Scientist: The target is an HPr family phosphocarrier from Enterocloster: MQVVSARVTEPVGFHARPAAVAVTQAGRFKCSVELRYKDRTADMKSIIQIMKMGIPWDAQIEICCAGEDEKEAAEVIGRTMREKGLIE
The starting antibody Fv, numbered sequentially along each chain, is: VH: QVQLQQPGAELVKPGASVKLSCKASGYTFTDAAIHWVKQRPGRGLEWIGRINADTDYTKYNEKFKSKATLTVDKPSSTAYMQLSSLTSEDSAVYYCARTILIGKLMFDYWGQGTTVTVSS VL: QAVVTQESALTTSPGETVTLTCRSSTGAITDDNYANWVQEKPDHLFTGLIGGTSNRVPGVPARFSGSLIGNKAALTITGAQTEDEAIYFCALFIKNLMVFGGGTKLTVL

This is the structural model for those sequences.
């Protein structure tokens, strides 16, 4: 299991466009991709689950990749979301 | 009805500190960030920083990082800004304003401001 | 350090349409700058009008609208009223900070 720890820098949180970017990136990989915030978890490949989490600006989150391509998934997802200004 | 309540005035001496309050009501305090803004006569607005009322995470304008300290007290739904080592440059009106942490970034409600006068 | 620039003053008349603009020293303003418009009336009365470029704060009259025009953010008042005489500030989200403009004094004659 590979884990990316990050802070949300998108001022609308993971809502609308940021949520769609997250789903698109997670969907590139075969492994499970789980988004964790406080005591809540969501499938990062499901836009409905991400939006239901209500992840706000400045939130501390974890992205957990587990499966065959977990290392590449964690590296690419983490890098891409930082480049797009969603996390740091 | 959302309200941010601030004291009207503070008179303080040079070199002292002051702790300004912003009491929130009419909403769930932890759903928002509280921002602090400085206004001097004939000058625009300066953003001092924000505090996430849920996590206590703070972000400061670099100019104010050694001057201001932002905190919250969740049980009383109150945000605070402490200004240290006061000089005449700190004489201003200071506002708190909120933004909701999810959805749209908007300064929807403002306090009426606290006038800080630094005088010997 | 980013600088946000607004017209210093504009004059309009009741019933006219007026547009205030906001420019960033860092480049073109986009939806990722979440442009805000705030009104200041006499005795330090601040009211939020617009956030996220075009989203009106609940309770704000429909004559206030926000948009992007070219490289700038814009606040348009369609059918200005005498009570709209005020100072209008824009604020932009730039590199995880909020940056305010210098304000535009709107006179309604």
């Amino acid at each position: 299991m590979q884990v990316v720890s990050a802070r949300v820098t998108e001022p609308v949180g993971f809502h609308a466009r940021p949520a769609a970017v997250a789903v698109t990136q997670a969907g590139r990989f075969k492994c499970s991709v789980e988004l964790r915030y406080k005591d809540r978890t969501a499938d990062m490949k499901s836009i409905i689950q991400i939006m239901k989490m209500g992840i706000p600006w400045d939130a501390q989150i974890e992205i957990c990749c587990a499966g065959e391509d977990e290392k590449e998934a964690a590296e690419v997802i983490g890098r891409t979301m930082r480049e797009k200004g969603l996390i740091e | 009805q959302v309200q941010l309540q601030q004291p009207g005035a503070e008179l303080v001496k040079p070199g002292a500190s002051v702790k300004l309050s912003c009491k929130a009501s009419g909403y769930t305090f932890t759903d928002a960030a509280i921002h602090w803004v400085k206004q001097r006569p004939g000058r625009g607005l300066e953003w001092i920083g924000r505090i996430n009322a849920d996590t206590d995470y703070t972000k400061y304008n670099e100019k104010f990082k050694s001057k201001a300290t932002l905190t919250v007290d969740k049980p009383s739904s109150t945000a605070y800004m402490q200004l240290s080592s006061l000089t005449s440059e700190d004489s201003a009106v200071y506002y708190c304003a909120r933004t909701i942490l999810i959805g749209k970034l908007m300064f929807d409600y403002w306090g009426q401001g606290t006038t800080v006068t630094v005088s010997s | 350090q980013a600088v946000v620039t607004q017209e210093s003053a504009l004059t309009t008349s009741p019933g006219e349409t007026v547009t205030l603009t906001c420019r960033s020293s860092t480049g073109a303003i986009t939806d990722d700058n979440y442009a805000n418009w705030v009104q200041e009336k006499p005795d330090h009365l601040f009211t939020g009008l617009i956030g996220g470029t075009s989203n009106r704060v609940p309770g704000v009259p429909a004559r206030f609208s926000g948009s992007l025009i070219g490289n700038k953010a814009a606040l348009t008042i369609t059918g200005a009223q005498t009570e709209d005489e005020a100072i209008y500030f824009c604020a932009l989200f730039i590199k995880n900070l909020m940056v305010f403009g210098g304000g535009t004094k709107l006179t309604v004659l």

Colleague: Every structure and effect here is a prediction, with no binding measurements behind it.

Scientist: What happens with heavy D54→G and L101→Y?

Colleague: Predicted affinity decreases. Glycine cannot keep D54's salt bridge to target K38. L101 hydrogen-bonds to target W57 through its backbone, which tyrosine could also do, but the mutant has no reliable pose to check.

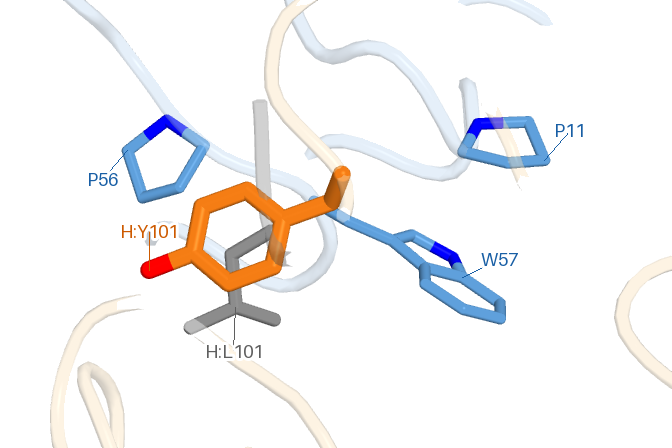
Heavy L101→Y near target P11, P56 and W57, with the old side chain gray, the new one orange and the target blue. Each close-up shows one of several predicted models, with close polar atoms joined by dashes; only those that persist from model to model count as bonds in the text.

Scientist: And heavy Y57→M, G103→V and L105→D?

Colleague: Computed binding goes down sharply, and the pose is uncertain. Heavy Y57 lies against target R7 and D58, while G103 pairs backbones with V12. L105 covers target P11 and W57, a nonpolar patch where burying aspartate is probably costly.

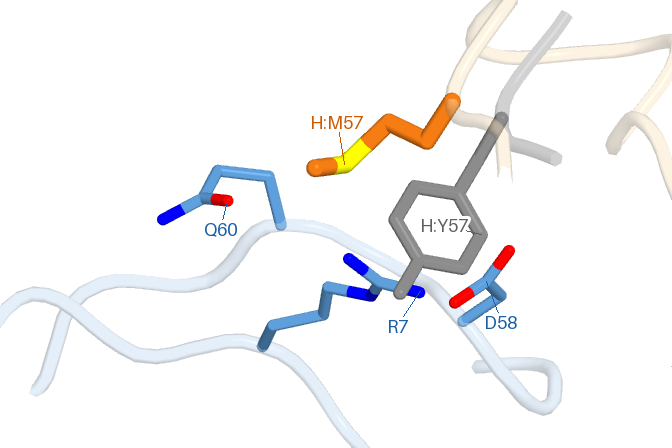
Heavy Y57→M beside target R7, D58 and Q60.

Scientist: What about heavy R50→I and Y57→E, with light F93→N?

Colleague: This is expected to be a much weaker binder, with no dependable pose. Isoleucine forfeits R50's salt bridge to target D58, and glutamate could repel that same aspartate. Asparagine also removes the ring that light F93 rests on target P11 and W57.

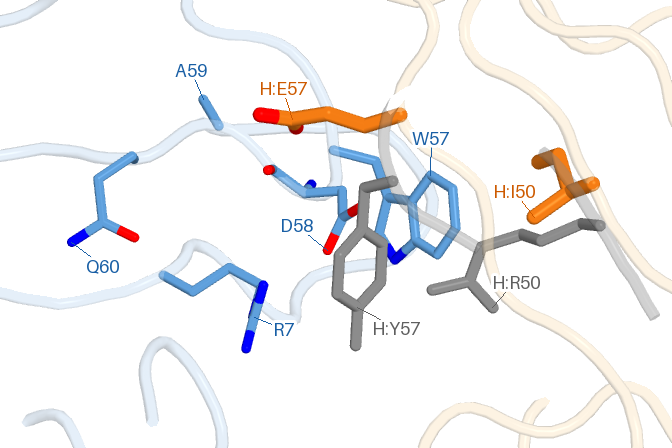
Heavy Y57→E and R50→I around target R7, W57 and D58.

Scientist: Suppose we take heavy N52→H and G103→L, plus light Y34→N?

Colleague: Predicted affinity decreases greatly, leaving the placement unclear. In the reference, N52 hydrogen-bonds to target W57's backbone, and Y34 bonds to E10 while covering E10, P11 and V12. Asparagine is probably too short to do both of the tyrosine's jobs.

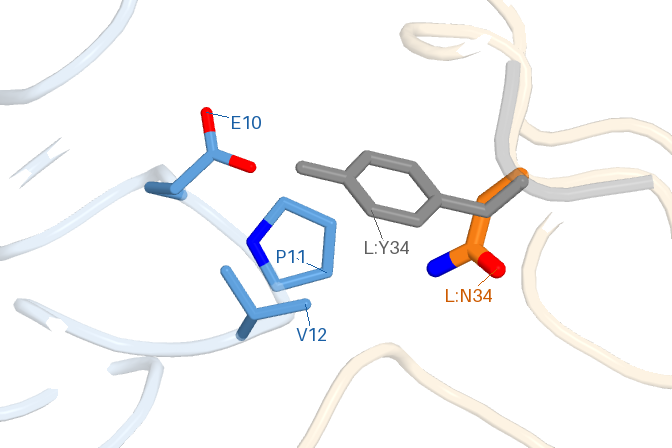
Light Y34→N, overlaid on the reference pose, by target E10, P11 and V12.

Scientist: How do heavy T55→V, I100→Y and G103→R fare?

Colleague: Computed binding goes up, making this the reference. R103 keeps the backbone bond to target V12 and adds packing on H15, so the site can take a long side chain. Positions 55 and 100 had no steady contact; now V55 grazes target D58, and Y100 brushes P11 and W57. Heavy N52 gains a hydrogen bond to D58, and L101 packs against W57. No swap can claim the gain alone.

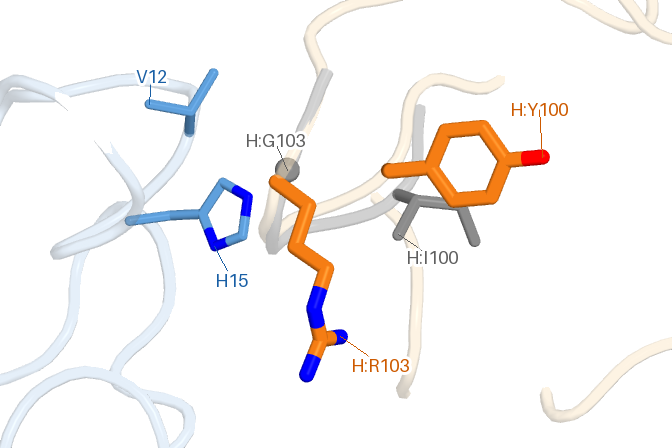
Heavy G103→R and I100→Y, with target V12 and H15.

Scientist: From there, heavy K104→T and light F93→I?

Colleague: Predicted affinity increases, and both swaps carry forward. Isoleucine keeps the nonpolar contact with target P11 and W57, while threonine gives up lysine's faint touch on P11 and V12. Heavy V55 settles against target D58 and A59, L101 trades its W57 contacts for V12, and I102 leaves G54. This mixed exchange doesn't clearly explain the gain.

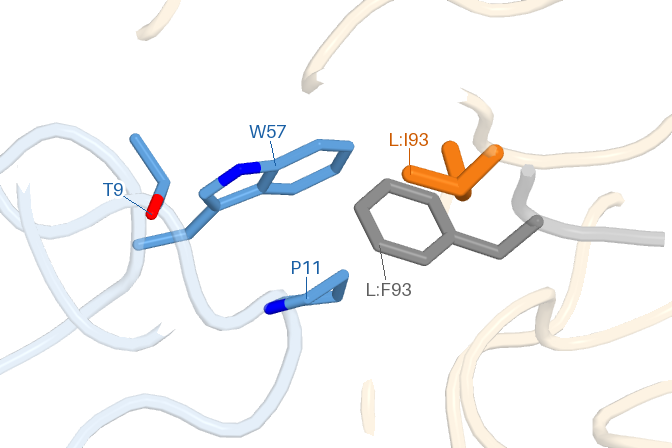
Light F93→I next to target T9, P11 and W57.

Scientist: What do heavy L101→F and light N96→D do?

Colleague: They give what is expected to be a far weaker binder. F101 contacts target W57 instead of V12. D96 retains asparagine's packing on target T9 and hydrogen bond to W57, and adds a salt bridge to R7. However, it sits near the acidic D58 and E88, while R7, now bonded to heavy Y57, lies near the positive heavy R50 and K59. Repulsion may outweigh the new bonds.

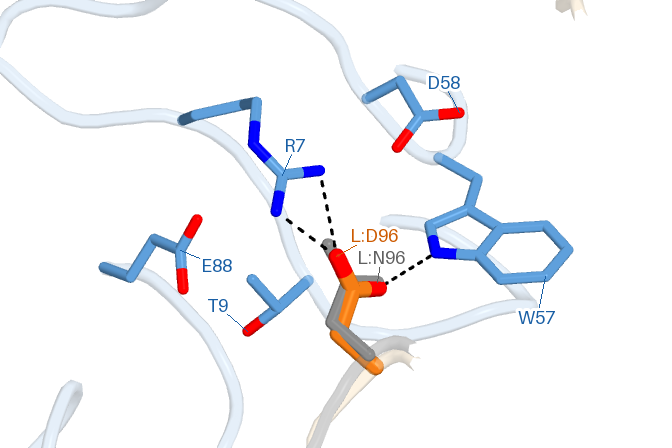
Light N96→D among target R7, T9, W57, D58 and E88.

Scientist: And heavy R50→G, V55→E and Y57→R?

Colleague: Computed binding goes down steeply, with no trustworthy pose. Glycine strips away R50's packing on target W57 and salt bridge to D58. The other swaps could put like charges together: heavy E55 by target D58, and heavy R57 by target R7.

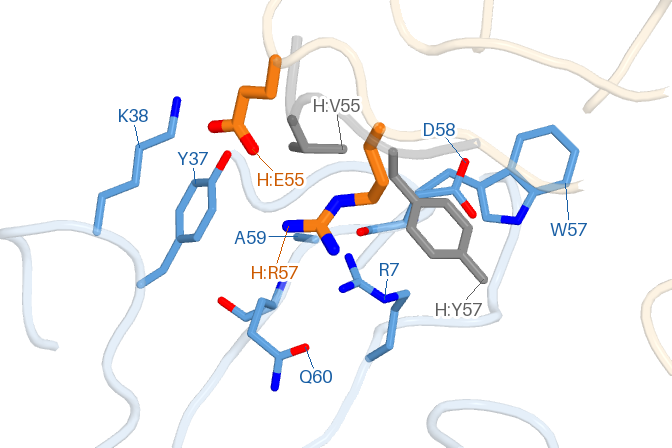
Heavy V55→E and Y57→R, overlaid on the reference pose, near target R7, D58 and A59.

Scientist: Take heavy V55→S and L105→V, with light I94→Y.

Colleague: There is a large decrease in predicted affinity. Serine loses valine's packing on target D58 and A59 and only skims R7. V105 still meets P11 and W57, though perhaps less snugly. Light 94 has no steady contact either way. Elsewhere, heavy L101 loses target V12, and light Y34 stops packing on E10.

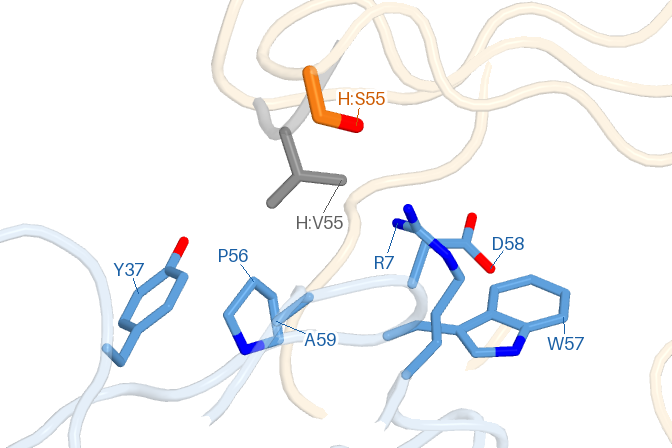
Heavy V55→S near target R7, D58 and A59.

Scientist: What if heavy L105→V comes with heavy A32→S and light Y34→L?

Colleague: Computed binding again goes down a long way. Light L34 still covers target P11 and V12 but loses E10, having no hydroxyl to bond with it. V105 keeps its partners, L101 loses V12, and heavy 32 stays off the target.

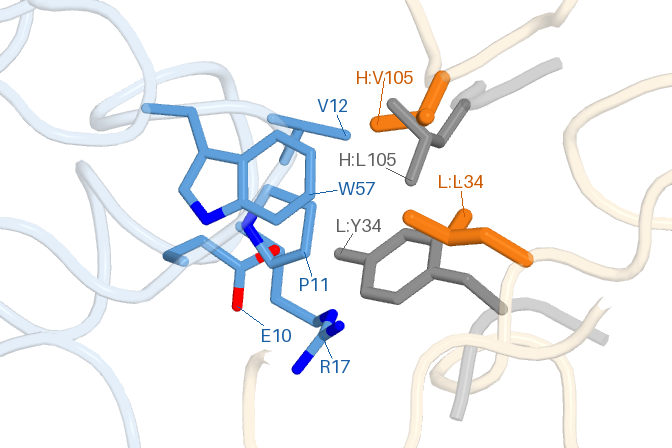
Light Y34→L and heavy L105→V by target E10, P11, V12 and W57.

Scientist: How about heavy L101→I with light Y34→S and N96→P?

Colleague: Expect a much weaker binder, whose pose is unresolved. Serine's hydroxyl probably cannot reach target E10, and proline cannot reproduce N96's hydrogen bond to W57. Whether isoleucine preserves L101's contact with V12 is unknown.

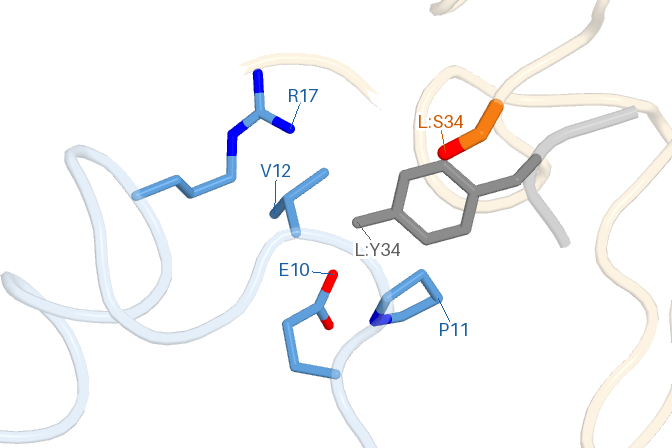
Light Y34→S facing target E10, P11 and V12.

Scientist: And heavy V55→N with L105→V?

Colleague: Predicted affinity decreases substantially, despite new hydrogen bonds. N55 exchanges packing for a bond to target D58's backbone, and heavy Y57 bonds to E88. L101 leaves V12 and regains its W57 backbone bond, while I102 returns to G54. V105 still touches P11 and W57, yet every mutant carrying it has fared badly. Valine may underfill that space, though it never appears alone.

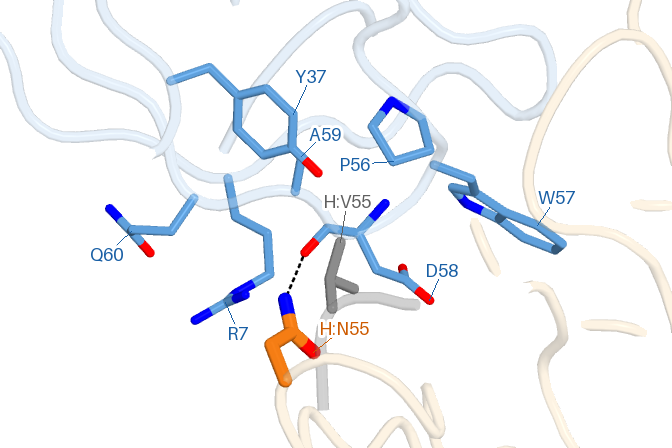
Heavy V55→N beside target D58 and A59.

Scientist: What comes of heavy L105→F with light I93→F and M98→I?

Colleague: This is expected to be a stronger binder, and becomes the reference. Heavy F105 and the restored light F93 keep their predecessors' partners, target P11 and W57, and rings plausibly fit those flat surfaces better. Light 98 makes no steady contact. Heavy L101 leaves V12 to pack and bond with W57, heavy Y57 bonds to E88, and V55 lets go of D58 and A59. The swaps share the credit.

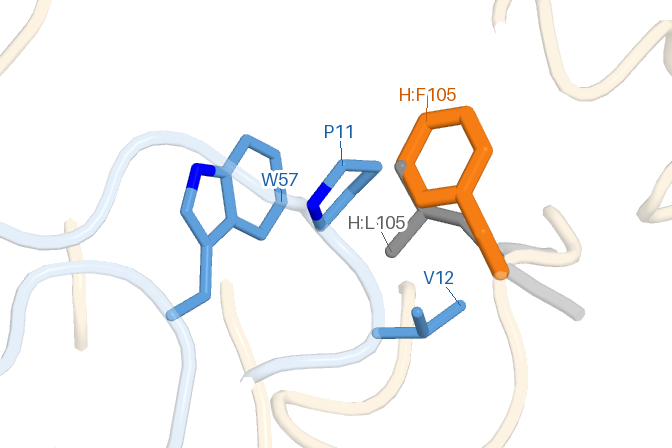
Heavy L105→F against target P11, V12 and W57.

Scientist: Then heavy A33→G, R50→Q and L101→M?

Colleague: Computed binding goes down markedly, and the pose is doubtful. All three original residues touch target W57, A33 only lightly, so its surroundings may loosen. Neutral glutamine also cannot replace R50's salt bridge to D58.

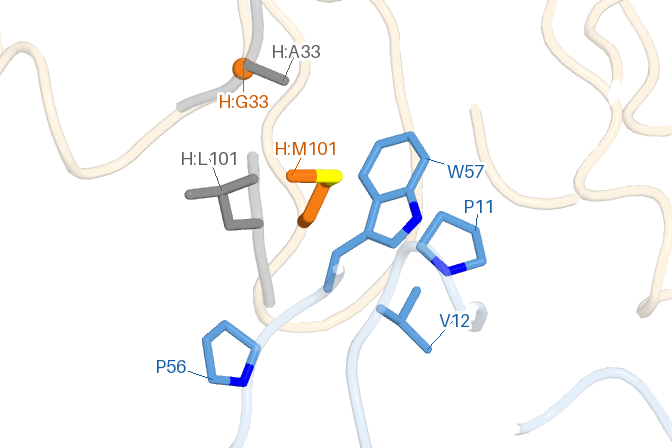
Heavy L101→M and A33→G, overlaid on the reference pose, near target P56 and W57.

Scientist: What about heavy D54→T and Y57→W, with light Y34→T?

Colleague: Predicted affinity decreases heavily, without a credible pose. D54 has little contact with target K38 by now, so the tyrosines seem likelier causes. Tryptophan lacks the hydroxyl heavy Y57 can offer target E88, and threonine lacks light Y34's reach across E10, P11 and V12.

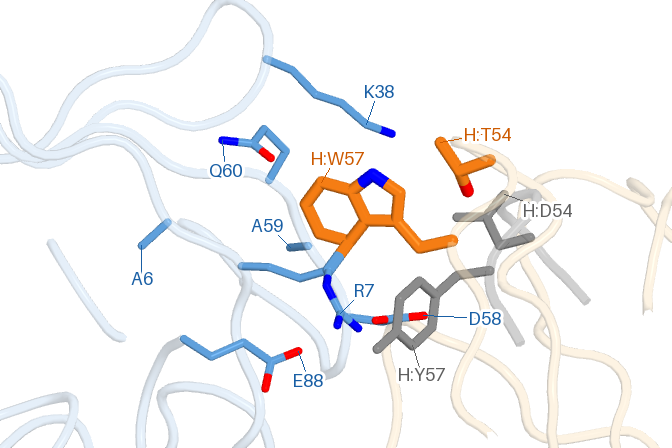
Heavy Y57→W and D54→T near target R7, K38, D58 and E88.

Scientist: And heavy T104→E and F105→L, with light I29→V?

Colleague: That is expected to be a weaker binder. L105 still contacts target P11 and W57 but lacks the ring. E104, like threonine, just grazes P11 and V12, and light 29 stays clear. Heavy D54 recovers its salt bridge to K38, but I102 loses I55 and P56, so reduced packing may be responsible.

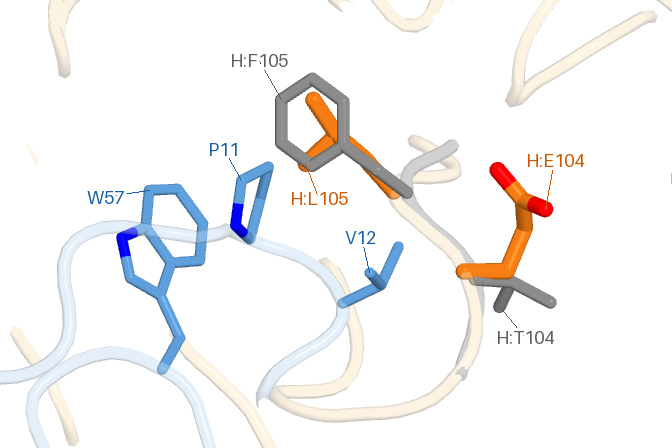
Heavy F105→L and T104→E by target P11, V12 and W57.

Scientist: Which design comes out best overall?

Colleague: The one carrying heavy T55→V, I100→Y, G103→R, K104→T and L105→F, plus light M98→I, with light F93 back in place. Its modelled interface is confident, and its predicted affinity is far above the start's: VH: QVQLQQPGAELVKPGASVKLSCKASGYTFTDAAIHWVKQRPGRGLEWIGRINADVDYTKYNEKFKSKATLTVDKPSSTAYMQLSSLTSEDSAVYYCARTYLIRTFMFDYWGQGTTVTVSS VL: QAVVTQESALTTSPGETVTLTCRSSTGAITDDNYANWVQEKPDHLFTGLIGGTSNRVPGVPARFSGSLIGNKAALTITGAQTEDEAIYFCALFIKNLIVFGGGTKLTVL

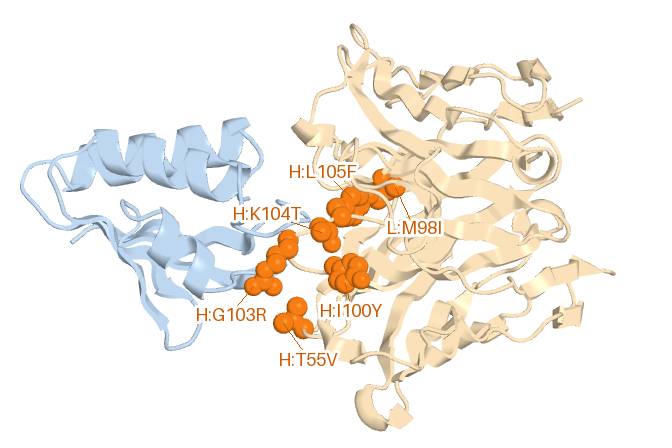
The final complex, with the target pale blue, the binder pale orange and side chains that differ from the start as orange spheres.

Scientist: So what does this target want from a binder?

Colleague: The predictions favor generous nonpolar cover for target P11 and W57, best supplied by phenylalanines at heavy 105 and light 93, with heavy H35 and L101 also against W57. Heavy I102 covers target G54 through P56. The backbones of heavy 101 and 103 bond to W57 and V12, and arginine at 103 also reaches H15.

Around that core, they favor matched polar partners: heavy R50 and N52 for target D58, light D32 for R17, and neutral light N96 for T9 and W57. Tyrosines at light 34 and heavy 57 combine packing with bonds to target E10 and E88.

They disfavor shrinking or charging heavy 105, replacing R50 or those tyrosines, and adding acids near target D58, although these lessons all come from combined swaps. An extra hydrogen bond or salt bridge does not guarantee higher predicted affinity.